Editing a nanobody against a lipocalin family protein

The target is an apolipoprotein D and lipocalin family protein from Cyclobacteriaceae, possibly a single domain of it: MKKILFVVLLALPILTACKEDEKPDEEAFIFGQWNLQCEGNCIQIYKFEGGKLYEDNMRSFREAPIIVYKTTPMDSRYWALGQELEDSFPKDYLMPRGLQFIACSNCVEEGGYYLAFEREAEIIWWQVGRIPELWPEEIRPFMEKMIETMRQFPPQQ

The starting binder is a nanobody of 123 residues: QVQLQESGGGLVQAGSSLRLACAATGSVSGIRQMGWYRQAPGKQRGMVAIISSGGRTFYADSVKGRFTISRDNAKNTVYLQMNSLKPEDTATYYCHALRLDESSPPGVYKRYWGQGTQVTVSS

The predicted pose of the binder on its target:
């Protein structure tokens, strides 16, 4: 009886904990681009959070990590594209420390692509240069998918 | 490593004003941004106002013209002056700080949250 009760107790907490540990709404996936040499709105950055996409609410890229987002999500027709893009994120290559500037010696001065994960306790970000020939092969499929995905989005106001 | 202490919440009537304060202590060098987020029941936590270390401010559209964020750098304290309060402003207000983590690789910012202070606006 004591051994049976112990086994039952362990199974119940494990099942409950597994469901609680799979809450994706504590993390936001951020992707987009910015350009310092443009007129008007020089930023096109999106947040995928809670199964919904949000546009930035800014006119120019500032220093990371200050990005402000609209509170109203984009049209629901675009939300699946955000999920598909996050699912293709090359975590094994990009999550190791020391890679925040990729294929760009001066992205800060020319513009580039911005990627981030925003979590309860931290923000992890990367900037990628605009010369595809210089991209590591490990990120190339993702970068191509991101650019094509963003072309499907409506023009930002 | 950073502790945030909020004060100034309470129950007020619509049209009233409140002033929130948040003092940061601990490893306060390297804080790049402070601000306020709020969460009403059944809603996601959302940005209300933020101020960068350089003094640049950003506001949610719903509070522009009514709320003002300011910072006393000597005290590492941010203030939120909330004027013309509406029942829709009812929420738990959380102080938030972003700190550059000098011990981790570039591209990581640590986020710190206060325990929250309740603001209730009755009609």
């Amino acid at each position: 009886m004591k051994k049976i009760l112990f086994v039952v107790l362990l199974a119940l907490p494990i099942l409950t904990a597994c469901k609680e540990d799979e809450k994706p709404d504590e993390e936001a996936f951020i992707f987009g681009q910015w350009n310092l040499q443009c007129e008007g709105n020089c930023i096109q950055i999106y947040k995928f959070e809670g199964g919904k996409l949000y546009e930035d609410n800014m006119r120019s890229f500032r220093e990371a990590p200050i990005i402000v987002y609209k509170t109203t999500p984009m049209d629901s027709r675009y939300w699946a594209l955000g999920q598909e893009l996050e699912d293709s994120f090359p975590k094994d290559y990009l999550m190791p420390r020391g890679l925040q500037f990729i294929a760009c010696s001066n992205c800060v001065e020319e513009g580039g692509y911005y990627l981030a994960f925003e979590r309860e306790a931290e923000i992890i970000w990367w900037q990628v240069g605009r010369i595809p020939e210089l991209w590591p092969e490990e990120i190339r499929p993702f970068m191509e998918k991101m650019i094509e995905t963003m072309r499907q989005f409506p023009p930002q106001q | 490593q950073v502790q945030l202490q909020e004060s100034g919440g309470g129950l007020v009537q619509a049209g009233s004003s409140l002033r929130l304060a948040c003092a940061a202590t601990g490893s306060v060098s390297g804080i790049r941004q402070m601000g306020w987020y709020r969460q009403a029941p059944g809603k996601q936590r959302g940005m209300v106002a933020i101020i960068s270390s350089g003094g640049r401010t950003f506001y949610a559209d719903s509070v522009k013209g009514r709320f003002t964020i300011s910072r006393d750098n000597a005290k590492n304290t941010v203030y939120l002056q909330m004027n013309s309060l509406k029942p829709e402003d009812t929420a738990t207000y959380y102080c938030h700080a972003l700190r550059l983590d000098e011990s981790s690789p570039p591209g990581v910012y640590k986020r710190y949250w206060g325990q929250g202070t309740q603001v209730t606006v009755s009609s």

Residues are numbered sequentially along each chain, without an antibody numbering scheme. Every structure here is computed rather than measured, as is the score that judges each edit.

The site has two main parts. The target's stretch from Glu118 to Trp126 offers exposed backbone, acidic side chains and nonpolar surface, and the nanobody's CDR3 lies along it. Nearby, the target's Pro65, Ile66 and Val68 form a hydrophobic patch, with Arg62 and Glu63 alongside. Each round edits the working design, meaning the best so far, and is compared with it.

1. Phe58 to Leu, in CDR2, leaves the score essentially unchanged. The phenylalanine rests on the target's Ile66, whereas leucine rests on Val68, and the binder's Ser52 gains a hydrogen bond to the target's Glu63. One hydrophobic contact seems to substitute for another. The starting sequence remains the working design.

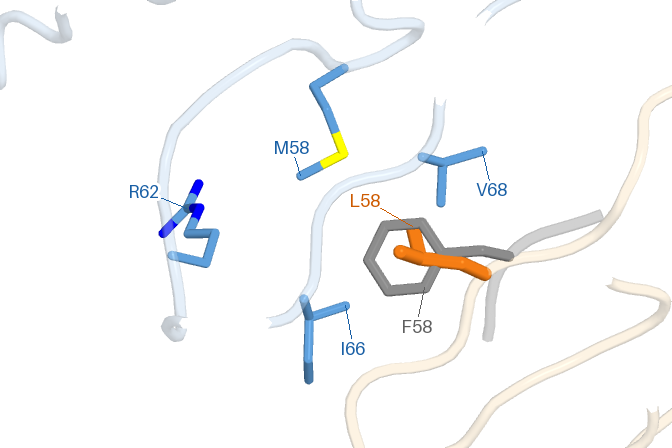
Phe58 to Leu near the target's Met58, Arg62, Ile66 and Val68, with the old side chain in gray, the new in orange and target residues in blue. Dashes in these pictures mark polar contacts in a single prediction; only those that persist from model to model count as bonds in the text.

2. Pro106 to Glu, Tyr109 to Leu and Lys110 to Gly, all in CDR3, are together predicted to destabilize the complex greatly. The variant has no reliable pose, so only the old contacts can guide us. Pro106 just grazes the target's Gln100, but Tyr109 lies against its Pro65 and Trp125 and bonds backbone to backbone with Ile123, while Lys110 forms a salt bridge with Glu122. Shrinking the aromatic residue and loosening the adjacent backbone could both hurt. The edits are dropped.

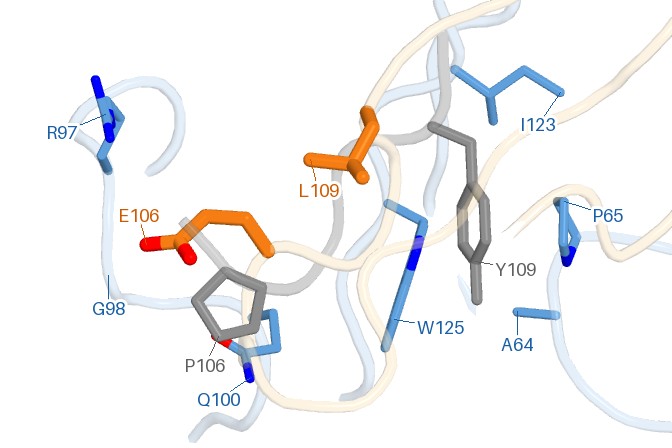
Pro106 to Glu and Tyr109 to Leu, overlaid on the earlier pose near the target's Pro65, Gln100, Ile123 and Trp125.

3. Phe58 to Leu, Ser103 to Thr and Tyr109 to Arg give a variant that is far inferior by the score and is set aside. Its placement on the target is uncertain. Leu58 is tolerated alone and Ser103 has no lasting contact, so suspicion falls on Arg109, which would bring a charge to the nonpolar surface of the target's Pro65 and Trp125.

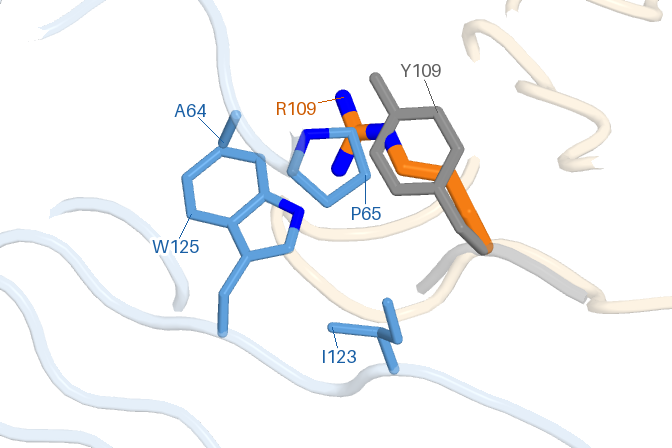
Tyr109 to Arg, overlaid on the earlier pose near the target's Ala64, Pro65, Ile123 and Trp125.

4. Gln33 to Ile in CDR1, with Tyr109 to Arg and Arg111 to Ala in CDR3, has a strongly negative predicted effect. No dependable pose emerges. Gln33 ordinarily touches the target's Ile66, and Arg111 lies along Glu120 to Ile123, hydrogen bonding to the backbone of Arg119 and Ala121. Alanine cannot reproduce that reach, although the simultaneous loss of Tyr109 prevents assigning blame. The working design stays.

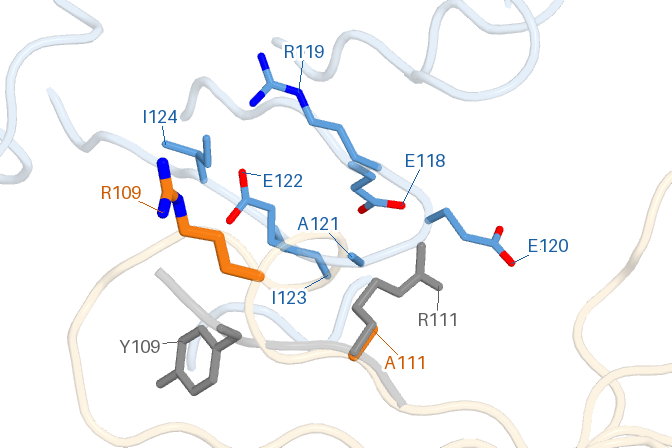
Tyr109 to Arg and Arg111 to Ala, overlaid on the earlier pose beside the target's Glu118 to Ile124.

5. Pro106 to Gly, alone, is predicted to stabilize the complex. Both residues only brush the target's Gln100, so the contacts do not explain the gain. Glycine allows backbone angles that proline forbids, which may help CDR3 settle. Gly106 enters the working design.

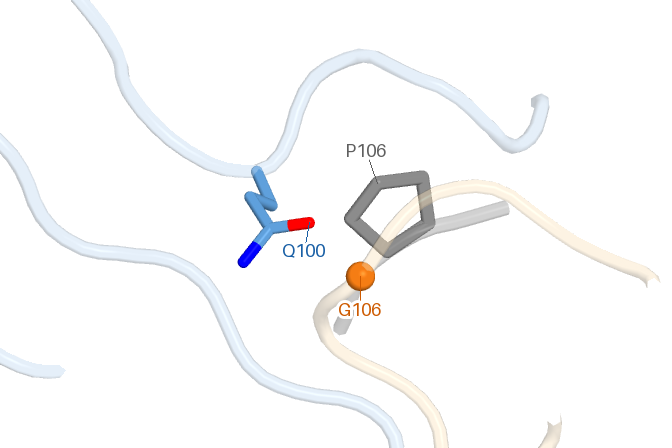
Pro106 to Gly beside the target's Gln100.

6. Arg56 to Ser in CDR2, Gly106 back to Pro and Arg111 to Lys together score about level with the working design. Serine removes a positive charge from near the target's Arg62, and proline rests on Gln100. Lys111 keeps arginine's bonds to the target backbone and adds a salt bridge with Glu118, while the binder's framework residues Arg45 and Trp113 lose their links to the target's Glu120. Gains and losses may cancel, and nothing is carried forward.

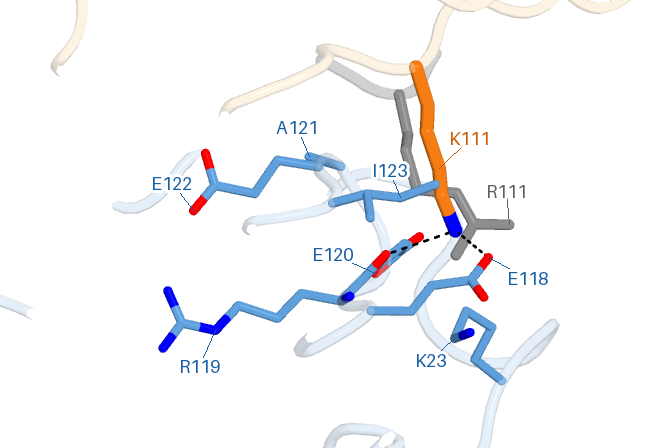
Arg111 to Lys beside the target's Glu118 to Ile123.

7. Gly106 to Ser, Gly107 to Trp and Val108 to Phe make the design much inferior by the score, with no trustworthy pose. In the working design, Gly107 hydrogen bonds through its backbone to the target's Trp125, and Val108 skims Glu122 to Trp125. Two large rings may crowd this close approach of the chains. The variant is discarded.

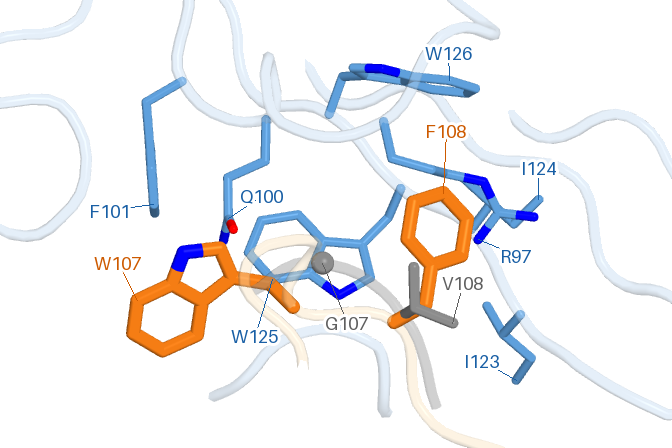
Gly107 to Trp and Val108 to Phe, overlaid on the earlier pose near the target's Gln100, Ile124, Trp125 and Trp126.

8. Tyr109 to Lys, on its own, has a negative predicted effect. Lysine preserves the backbone bond to the target's Ile123 and still meets Trp125, but no longer covers Pro65. The binder's Gln33 picks up Pro65, while its Leu98 and Arg111 lose packing on the target's Ile123 and Glu120 respectively. The broad tyrosine ring probably joins the two parts of the site better than a flexible, charged chain can. Tyr109 stays.

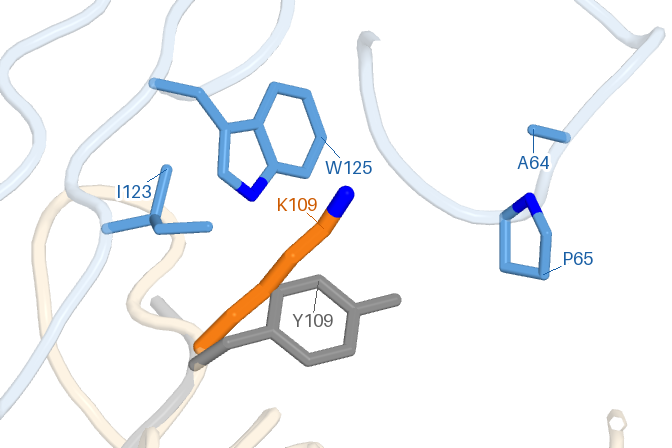
Tyr109 to Lys near the target's Ala64, Pro65, Ile123 and Trp125.

9. Arg56 to Tyr, Pro105 to Tyr and Val108 to Asp are predicted to destabilize the complex severely, leaving the pose unresolved. Replacing Arg56 should relieve any repulsion from the target's Arg62. However, the binder also loses the proline that sits on the target's Gly98, and Asp108 would put a negative charge near Glu122. Either could outweigh that relief. None of the edits is kept.

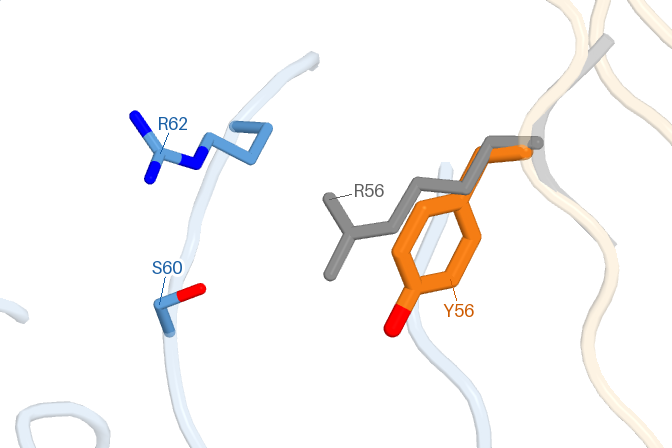
Arg56 to Tyr, overlaid on the earlier pose near the target's Ser60 and Arg62.

10. Arg32 to Tyr and Gln33 to Val in CDR1, with Gly107 to Asn, yield a design that is superior by the score. Arg32 scarcely reaches the target's Glu63, and Tyr32 has no persistent contact. Val33 covers the target's Pro65 as well as Ile66, and the binder's Ile50 and Ser52 join in on that patch. Asn107 retains backbone bonding with the target's Trp125 and adds packing against it and Gln100. Fuller coverage of both areas plausibly explains the gain, though no edit is tested alone. All three join the working design.

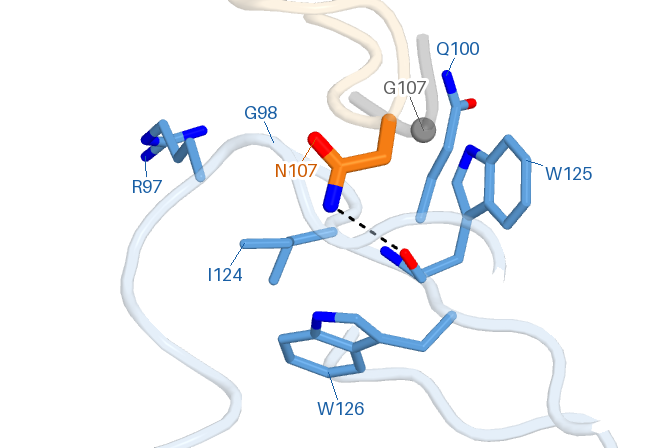
Gly107 to Asn near the target's Gln100, Ile124, Trp125 and Trp126.

11. For Ile50 to Met in CDR2, with Leu98 to Gly and Pro105 to Ala in CDR3, the predicted effect is sharply negative. The variant cannot be placed reliably. All three original residues provide packing: Ile50 on the target's Pro65 and Ile66, Leu98 on Ile123, and Pro105 on Arg97 and Gly98. Glycine and alanine would probably leave gaps and a floppier loop. The working design is retained.

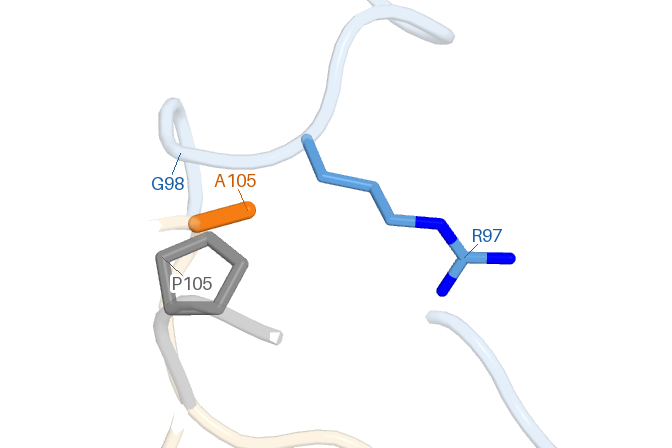
Pro105 to Ala, overlaid on the earlier pose near the target's Arg97 and Gly98.

12. Ser52 to Thr and Phe58 to Tyr in CDR2, with Leu100 to Pro in CDR3, have a positive predicted effect. Phe58 by now touches the target's Glu63, Ala64 and Val68. Tyrosine instead spans the target's Met58, Ile66 and Val68 and hydrogen bonds to Glu63, suiting a greasy patch with an acidic rim. The binder's Tyr32 also engages Glu63 and Ile66, although Thr52 and Ile50 give up packing on Pro65 and Arg56 again lies near the target's Arg62. Neither residue at binder position 100 holds a contact, so proline may act through loop shape, if at all. The three edits are carried forward together.

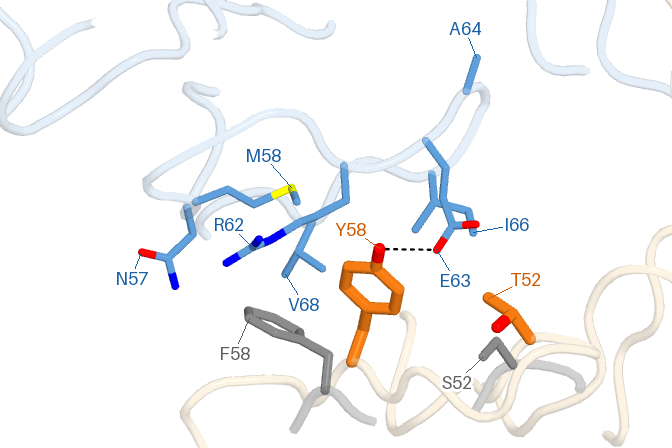
Phe58 to Tyr and Ser52 to Thr near the target's Met58, Glu63, Ile66 and Val68.

13. Lys110 to Pro is far inferior by the score, and no convincing pose remains. The salt bridge to the target's Glu122 is no longer possible. Proline also lacks an amide hydrogen and constrains the chain between Tyr109 and Arg111, both of which bond to the target backbone, so it may distort their pairing. The edit is dropped.

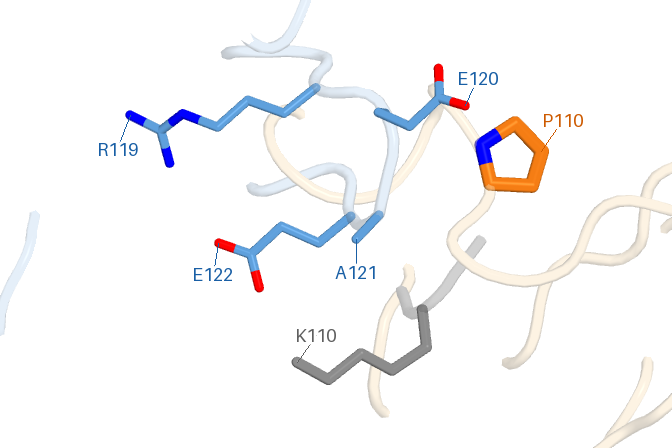
Lys110 to Pro, overlaid on the earlier pose beside the target's Arg119 to Glu122.

14. Tyr58 to Ala is predicted to destabilize the complex. Alanine only just reaches the target's Val68, giving up the packing on Met58 and Ile66 and the hydrogen bond to Glu63. Farther away, the binder's Val108 and Lys110 lose contact with the target's Glu122. Since leucine could stand in for phenylalanine earlier, this position seems to need hydrophobic bulk. Tyr58 stays.

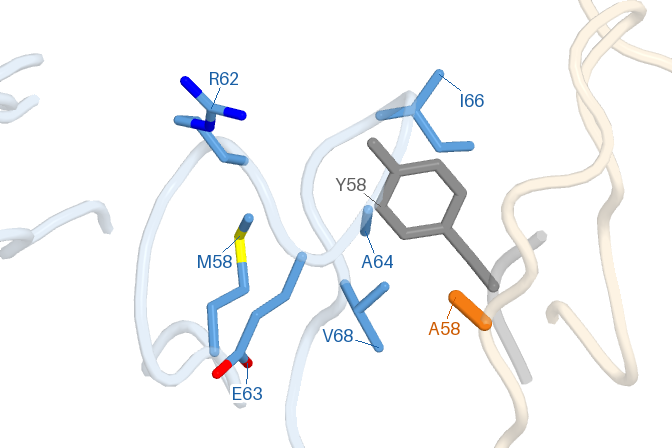
Tyr58 to Ala near the target's Met58, Glu63, Ile66 and Val68.

15. Tyr58 to Arg, Leu98 to Met and Arg111 to Ile have a large negative predicted effect. Arg58 touches the target's Met58 and bonds to the backbone of Asn57, but leaves Ile66, Val68 and Glu63. Met98 shifts from the target's Ile123 to Ile66, while the binder's Tyr32 loses Glu63 and Ile66. Ile111 keeps the backbone pairing with the target's Ala121 but loses the hydrogen bond to Arg119. The cost may be spread over both parts of the site, and the variant is set aside.

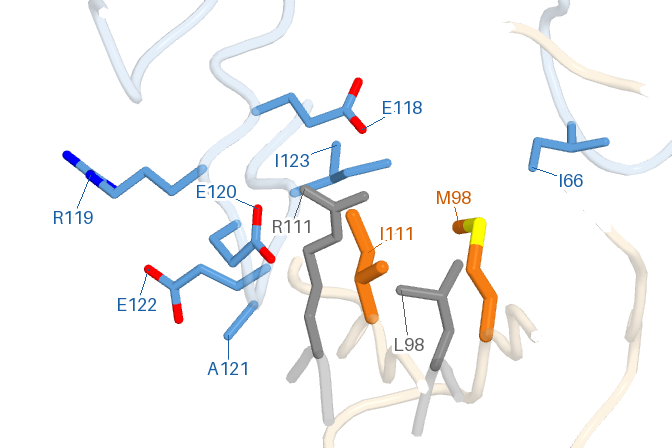
Arg111 to Ile and Leu98 to Met near the target's Ile66 and Glu118 to Ile123.

16. With Asn107 to Leu, the design is inferior by the score. Leucine still meets the target's Gln100, but the packing and hydrogen bonds with Trp125 disappear. Glycine and asparagine both support backbone bonding here and both readily adopt turn conformations, so leucine may disfavor the required shape. Asn107 is kept.

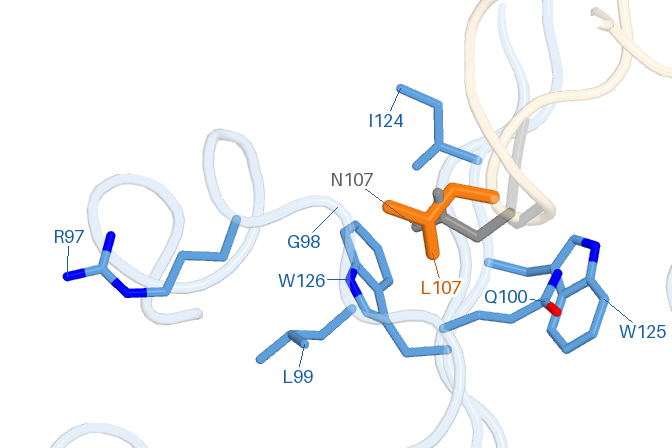
Asn107 to Leu near the target's Gln100, Ile124, Trp125 and Trp126.

17. Lys110 to Tyr makes no appreciable difference to the score. The salt bridge with the target's Glu122 goes, as does Val108's packing there, and tyrosine merely skims Ala121 and Glu122. The charge pair thus appears dispensable, which suggests that proline's penalty in round 13 comes from the backbone. The working design keeps Lys110.

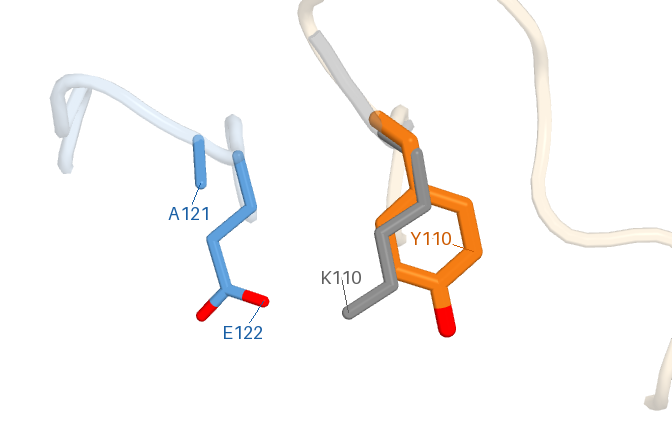
Lys110 to Tyr beside the target's Ala121 and Glu122.

18. Ile50 to Ser, Tyr58 to Arg and Leu98 to Pro are predicted to destabilize the complex heavily, and the pose is indeterminate. Ile50 by now has only a faint contact with the target's Ile66. The likelier costs are losing Tyr58's ring from the hydrophobic patch and Leu98's packing on the target's Ile123, though they cannot be separated. The edits are not kept.

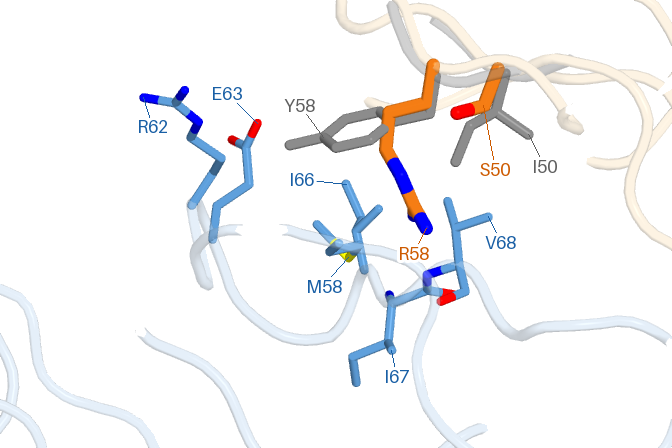
Tyr58 to Arg and Ile50 to Ser, overlaid on the earlier pose near the target's Met58, Glu63, Ile66 and Val68.

The best design overall is the one from round 12: QVQLQESGGGLVQAGSSLRLACAATGSVSGIYVMGWYRQAPGKQRGMVAIITSGGRTYYADSVKGRFTISRDNAKNTVYLQMNSLKPEDTATYYCHALRPDESSPGNVYKRYWGQGTQVTVSS

It carries Arg32 to Tyr, Gln33 to Val, Ser52 to Thr, Phe58 to Tyr, Leu100 to Pro, Pro106 to Gly and Gly107 to Asn. It is far superior to the start by the score, and its interface is predicted with confidence.

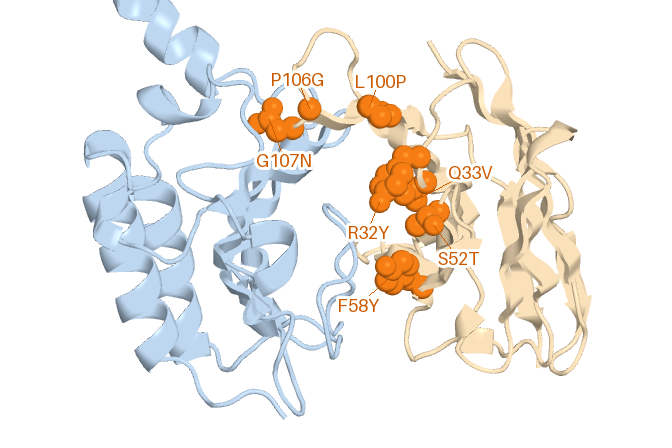
The whole final complex, with the target in pale blue, the binder in pale orange and the side chains that differ from the start as orange spheres.

The predictions favor a CDR3 that pairs its backbone with the target's Ala121, Ile123 and Trp125, through binder positions 111, 109 and 107. They favor glycine at 106, a turn-compatible residue such as asparagine at 107, and tyrosine at 109 to cover the target's Pro65 and Trp125. At binder position 111, a long basic side chain suits the acidic surroundings and reaches the backbone of the target's Arg119. Position 110 accepts lysine or tyrosine.

On the target's patch around Ile66 and Val68, the predictions favor hydrophobic bulk at binder position 58, where tyrosine can also bond to Glu63. The binder's Tyr32 and Val33 add coverage there and its Leu98 rests on the target's Ile123, although none is tested alone. The clearest things to avoid are proline at 110, lysine at 109, leucine at 107 and alanine at 58. Arginine at 58 or 109, large rings at 107 and 108, and replacements for Leu98 or Pro105 also score poorly, but are seen only in combination with other edits.